User: How can a small helical protein cover a site where greasy methionines and aromatic rings lie among charged lysines? The target is a bacteriocin immunity protein from Lactobacillales.

Target sequence: MNDEIDLLNQITDLILDESINQTEREALIVAKLSLENNQYLPKIIADLKTDLTPLAMKNSLSKPLSPFYLQIISQEFADKYQGLGYGFGMNFGNH

Starting minibinder: SSDMELYLEYYQYAADVVEENGLETDEDAIRTIKEIVAREVPDPEQAEIYQAFFAFILRTIFAAR

Structure prediction before any mutation:
């Protein structure tokens, strides 16, 4: 069983959902293309978190995205895909 | 960036909760802020998102001590 295929299918379903906003759709399309091109999964997830976390913090995530977002920020998800760190993908530097 | 400013705002809020309630451990602080969020945020999915976000911030605050 290839869990990346399951992730790709989940992302594809969300892209097709009419109720998500354009910011969410664009982020998911980039992630889908990266998965299809066999790019490094931890970076794909980190980039998704970076794109989606500001929406989540502003209470602006669409309803279909909320459970997906909760999944990718979870410790369970990090454990399942090995090499993913716990966190929200925001880059704070030395500030 | 606006993402950094938003994070710092939530960080300051979490730090204020810790100080105002005399919280000594991340576990106590996380429990307290989760209770506050559950009471103040009507949408349960959004409440869960904020709870996860503030738990992450609180672990960061206490790790710096």
């Amino acid at each position: 069983m290839n869990d990346e295929i399951d992730l790709l299918n989940q992302i594809t379903d969300l892209i097709l959902d009419e109720s998500i906003n354009q910011t969410e759709r664009e982020a998911l399309i980039v992630a889908k293309l990266s998965l299809e091109n066999n790019q490094y999964l931890p970076k794909i997830i980190a980039d998704l978190k970076t794109d989606l976390t500001p929406l989540a913090m502003k209470n602006s995530l669409s309803k279909p995205l909320s459970p997906f977002y909760l999944q990718i920020i979870s410790q369970e998800f990090a454990d399942k895909y090995q090499g993913l760190g716990y966190g929200f993908g925001m880059n704070f530097g030395n500030h | 960036s606006s993402d950094m400013e938003l994070y710092l705002e939530y960080y300051q809020y979490a730090a204020d909760v810790v100080e105002e309630n005399g919280l000594e451990t991340d576990e106590d602080a996380i429990r307290t802020i989760k209770e506050i969020v559950a009471r103040e945020v009507p949408d349960p999915e959004q409440a869960e998102i904020y709870q996860a976000f503030f738990a992450f911030i609180l672990r960061t605050i206490f790790a710096a001590r």

Model: It has to bury nonpolar surface while leaving charged groups either a partner or access to water. Every structure and binding effect discussed here is computed, not measured.

User: What does Q46R+F53I do in the binder's third helix?

Model: It gives a predicted gain and becomes the incumbent. R46 hydrogen-bonds to target N59, whereas glutamine bonded to the A56 backbone. I53 keeps target M57 and exchanges F88 for A56 and Y69. The binder also shifts, losing its D43 salt bridge to target K63, and neither mutation can be credited alone.

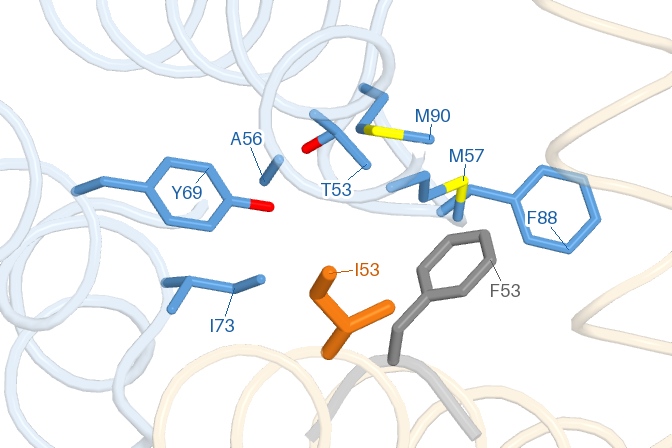
F53I near target A56, M57, Y69 and F88, with the old side chain gray, the new one orange and target residues blue. Throughout, dashed lines are the polar contacts of just the one model drawn; the text counts only contacts that most of the models share.

User: What about M4L+R59L?

Model: Predicted binding is greatly reduced. In the incumbent, M4 on helix 1 rests against target F92, and R59 on helix 3 hydrogen-bonds to target Q75 and the I73 backbone. The mutant cannot be placed reliably, so the cause is unclear.

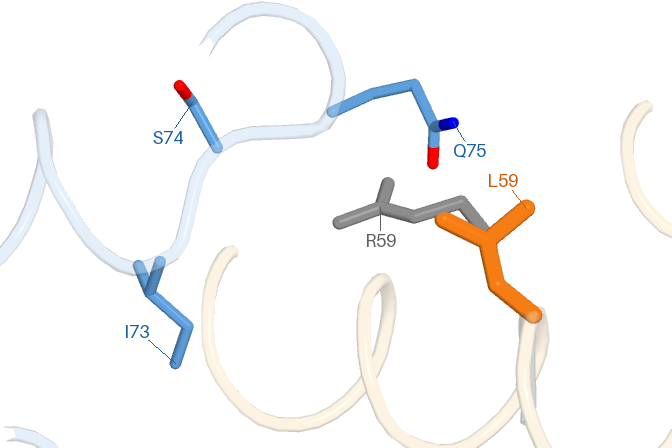
R59L overlaid on the incumbent's pose, beside target I73, S74 and Q75.

User: And I53W?

Model: That is a large predicted loss. I53 nestles against target A56, M57 and Y69, while the tryptophan design finds no dependable arrangement. The indole is probably too bulky for this spot.

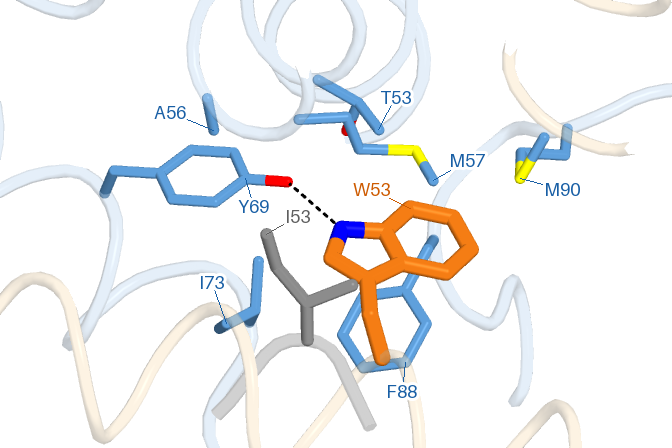
I53W among target A56, M57, Y69 and F88.

User: How does Y10W fare on helix 1?

Model: It is expected to be a much stronger binder, and is carried forward. Tryptophan still lies against target M57, though tyrosine's hydrogen bond to that backbone disappears, as do binder Y50's contacts there. The broader ring may cover the methionine better, but the contacts alone do not explain the gain.

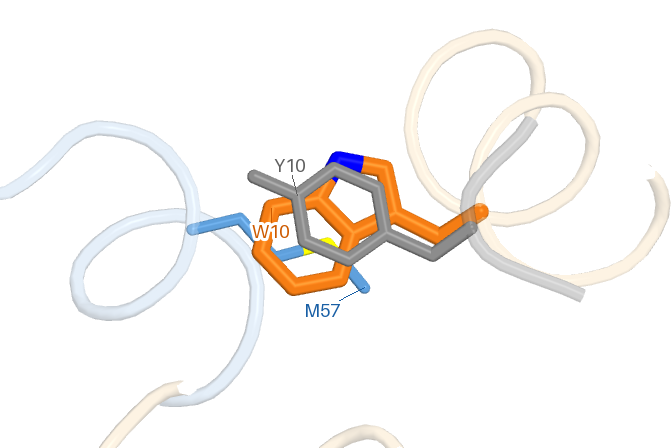
Y10W beside target M57.

User: What if R59E reverses that charge?

Model: Predicted binding is reduced, so arginine stays. Glutamate loses the hydrogen bond to target Q75 and only grazes it. Its shorter reach or negative charge may be responsible.

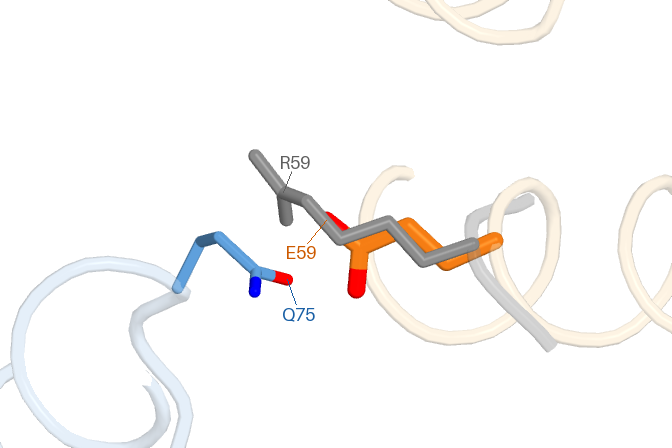
R59E beside target Q75.

User: What happens with F56D on helix 3?

Model: Predicted binding is improved, making this the incumbent. Phenylalanine lay against target I73 and F88; aspartate keeps I73 and forms a salt bridge with target K49. Pairing with that lysine appears to be worth more than the aromatic contact.

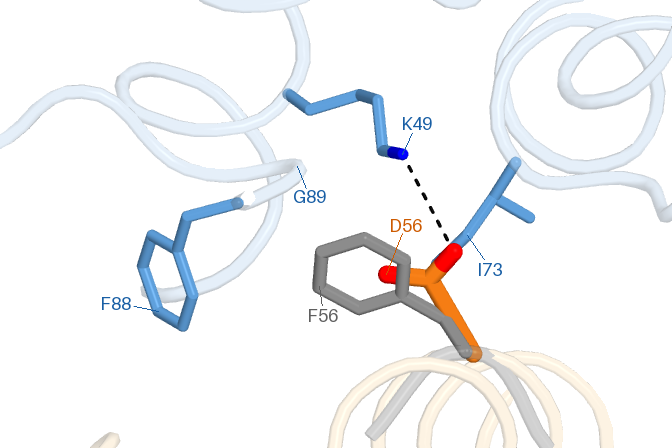
F56D with target K49, I73 and F88.

User: Does M4Y matter?

Model: Predicted binding is essentially unchanged, and methionine stays. Either side chain leans on target F92, so a ring seems to add little.

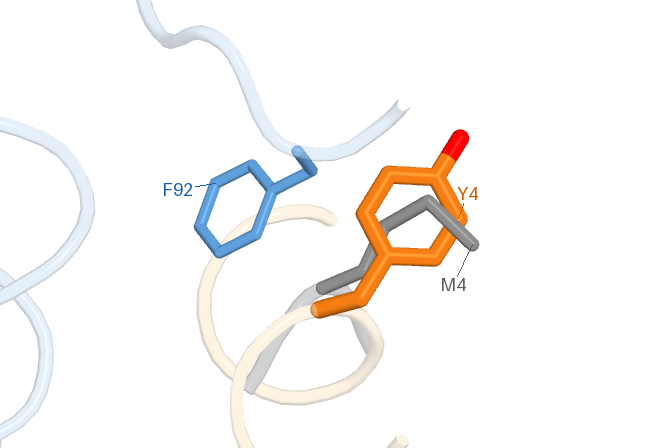
M4Y beside target F92.

User: And I57Y on helix 3?

Model: This design is expected to be a much weaker binder. Isoleucine only brushes target M57, whereas tyrosine presses against M57 and F88. Binder Y7 gains contacts too, while R59 loses its bond to target Q75. The added contacts do not explain the loss, though the ring might disturb how the helices sit.

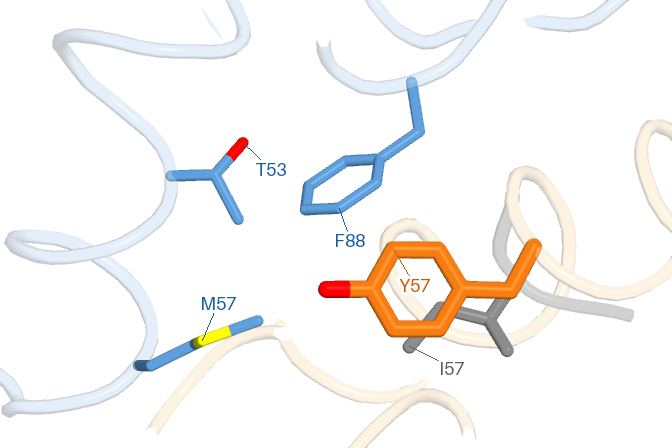
I57Y near target T53, M57 and F88.

User: What about D3I, early in helix 1?

Model: It brings a predicted loss. Isoleucine still touches target P54 but cannot replace aspartate's salt bridge to target K58, the likely cost. Binder R59's bond to target Q75 also goes.

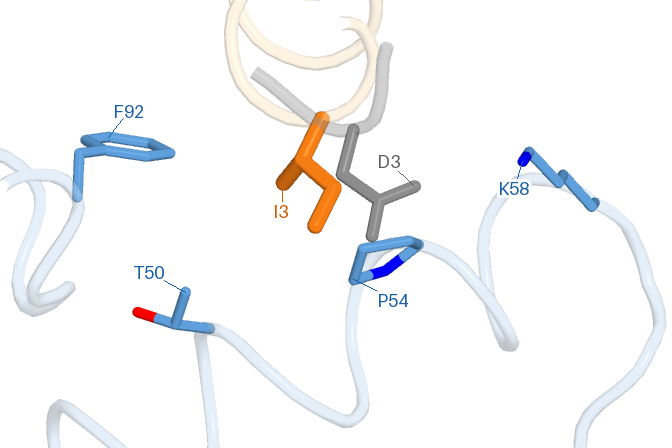
D3I near target P54 and K58.

User: How does the smaller side chain of Y7V do?

Model: Predicted binding holds about level, and the incumbent stands. On helix 1, Y7 spans target M57, M90 and F92. Valine reaches only M57, and binder M4 also leaves F92, suggesting those outer contacts are dispensable.

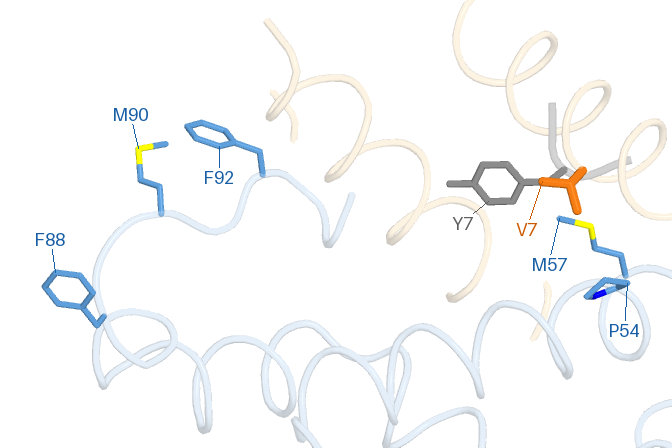
Y7V with target M57, M90 and F92.

User: What comes of A52L+I57V?

Model: A large predicted loss. Both original helix 3 residues touch the target lightly, A52 at L70 and I73, and I57 at M57. No trustworthy complex emerges for the mutant. Leucine may crowd the interface, but its effect cannot be separated from valine's.

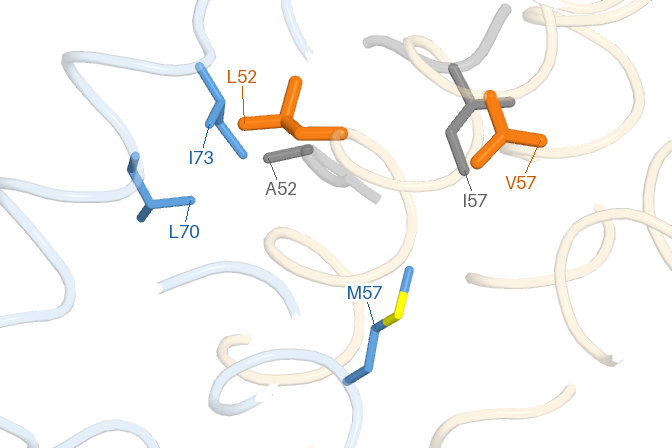
A52L+I57V near target M57, L70 and I73.

User: And a polar residue on helix 1, L6Q?

Model: There is little predicted change, so leucine remains. Glutamine keeps the contact with target M57 and gives up K58, which suggests that packing against the lysine contributes little here.

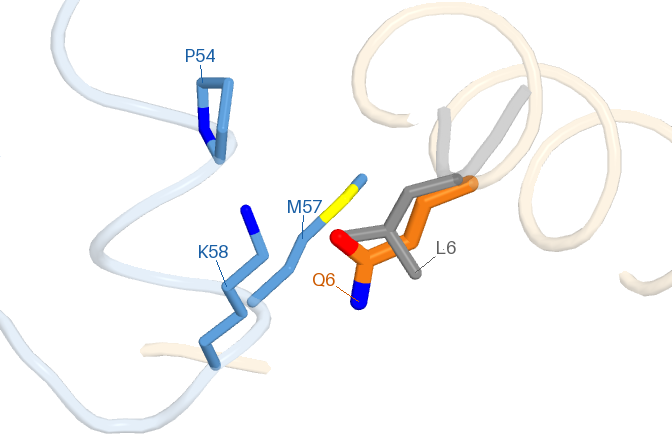
L6Q near target P54, M57 and K58.

User: What does R59M do?

Model: Predicted binding is about the same, and arginine is retained. Methionine forfeits the hydrogen bonds to target I73 and Q75 but lies along Q75 and F88. Nonpolar contact may compensate, and a positive charge seems unnecessary.

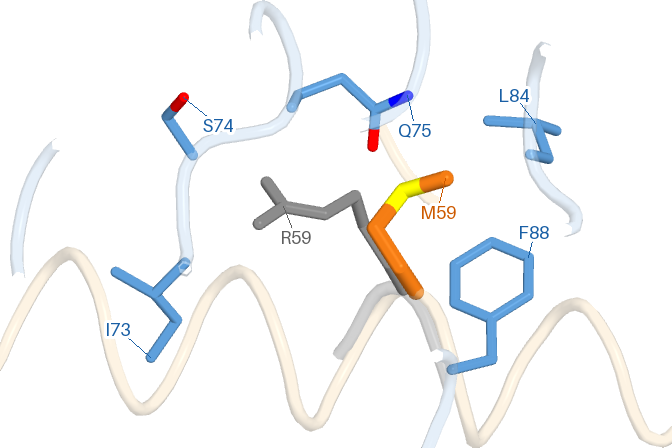
R59M with target I73, Q75 and F88.

User: What about its neighbor, T60L?

Model: It yields neither a clear predicted gain nor a loss, and is not kept. Threonine rests on target F88, while leucine merely skims G89, so this contact appears to carry little weight.

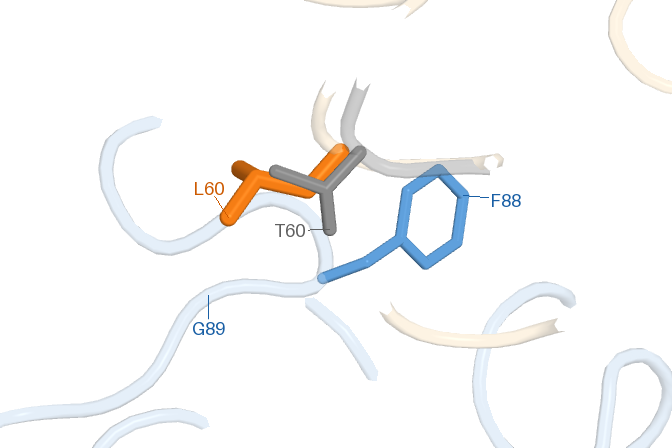
T60L beside target F88 and G89.

User: And S1M+E45D?

Model: Predicted binding is effectively unchanged, leaving the incumbent in place. The binder's first residue has no lasting target contact in either form. On helix 3, the shorter D45 preserves glutamate's salt bridge to target K63.

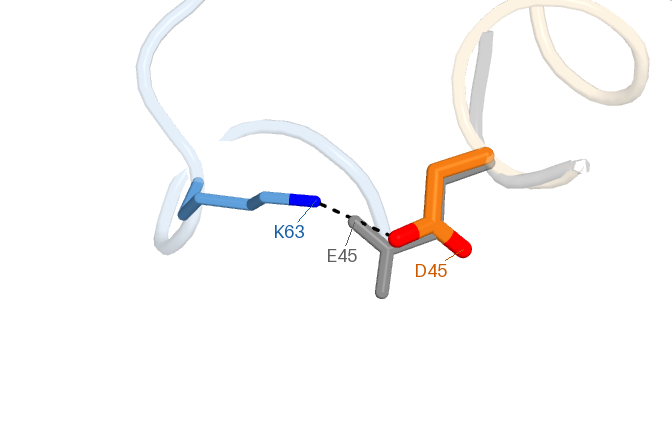
E45D beside target K63.

User: How does D3L compare with the incumbent?

Model: It is expected to be a far weaker binder. Leucine touches target T50 and P54 but lacks the K58 salt bridge, and binder Y7 loses target M90. As with isoleucine, the missing charge is a plausible cause, though it does not explain why leucine costs more.

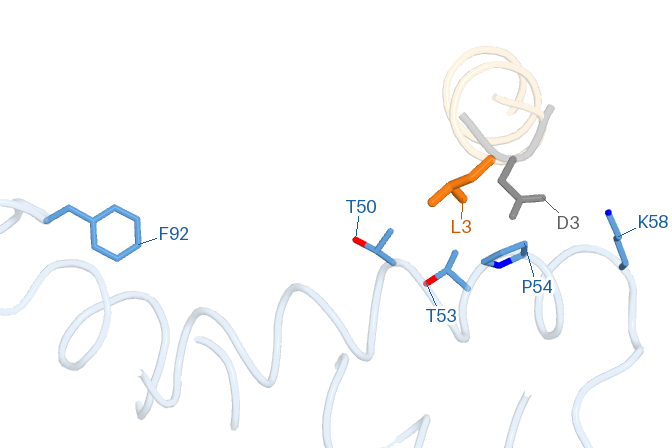
D3L near target T50, P54 and K58.

User: What happens with R59H?

Model: Predicted binding stays comparable, and arginine remains. Histidine still contacts and hydrogen-bonds to target Q75, without arginine's bond to the I73 backbone. That backbone bond therefore looks optional.

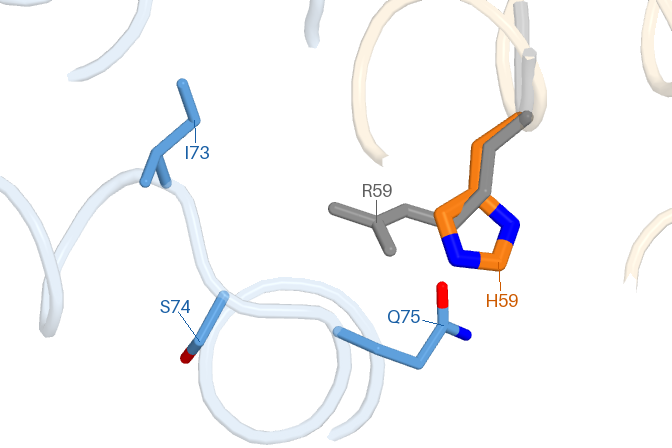
R59H with target I73, S74 and Q75.

User: And W10Y+A55T?

Model: Predicted binding is sharply reduced. Y10 touches target M57 as tryptophan does, binder Y50 regains its contacts there, and binder D3 picks up target F92. Position 55, on helix 3, makes no steady contact either way. The earlier Y10W result points toward the lost tryptophan, although A55T could contribute.

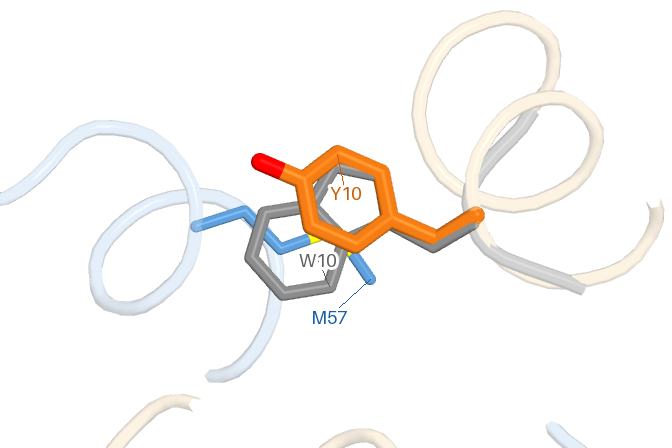
W10Y beside target M57.

User: Which design is best overall?

Model: The incumbent carrying Y10W+Q46R+F53I+F56D. It is expected to be a much stronger binder than the start, and its interface is modelled with confidence.

Its sequence: SSDMELYLEWYQYAADVVEENGLETDEDAIRTIKEIVAREVPDPERAEIYQAIFADILRTIFAAR

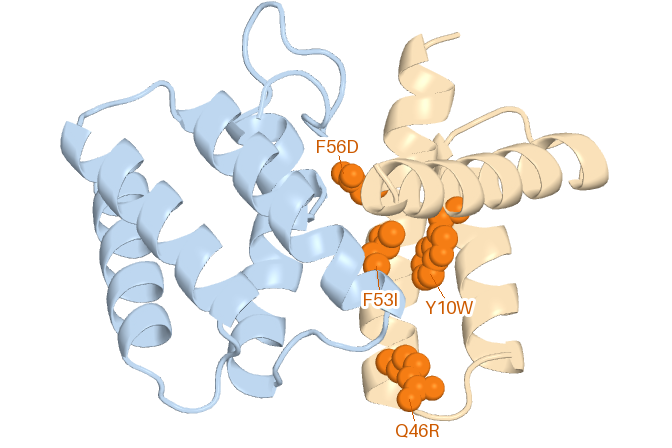
The whole final complex, with the target pale blue, the binder pale orange and the side chains of Y10W+Q46R+F53I+F56D as orange spheres.

User: So what does this target want from a binder?

Model: The predictions favor a nonpolar center around target M57, with tryptophan at binder position 10 and a compact hydrophobe such as isoleucine at 53. Binder I49 extends that patch over target A56, Y69 and L70, though it is never varied, and the benefit of I53 is seen only together with R46.

Around this center, they favor acidic binder residues facing the target's lysines: D3 with K58, D56 with K49, and either acid at 45 with K63. Binder positions 4, 6, 7 and 60 tolerate the single mutations tried, and 59 accepts arginine, histidine or methionine.

They disfavor aliphatic replacements at 3, large aromatics at 53 or 57, and glutamate at 59. The pairs M4L+R59L, A52L+I57V and W10Y+A55T are also best avoided, as each brings a large predicted loss.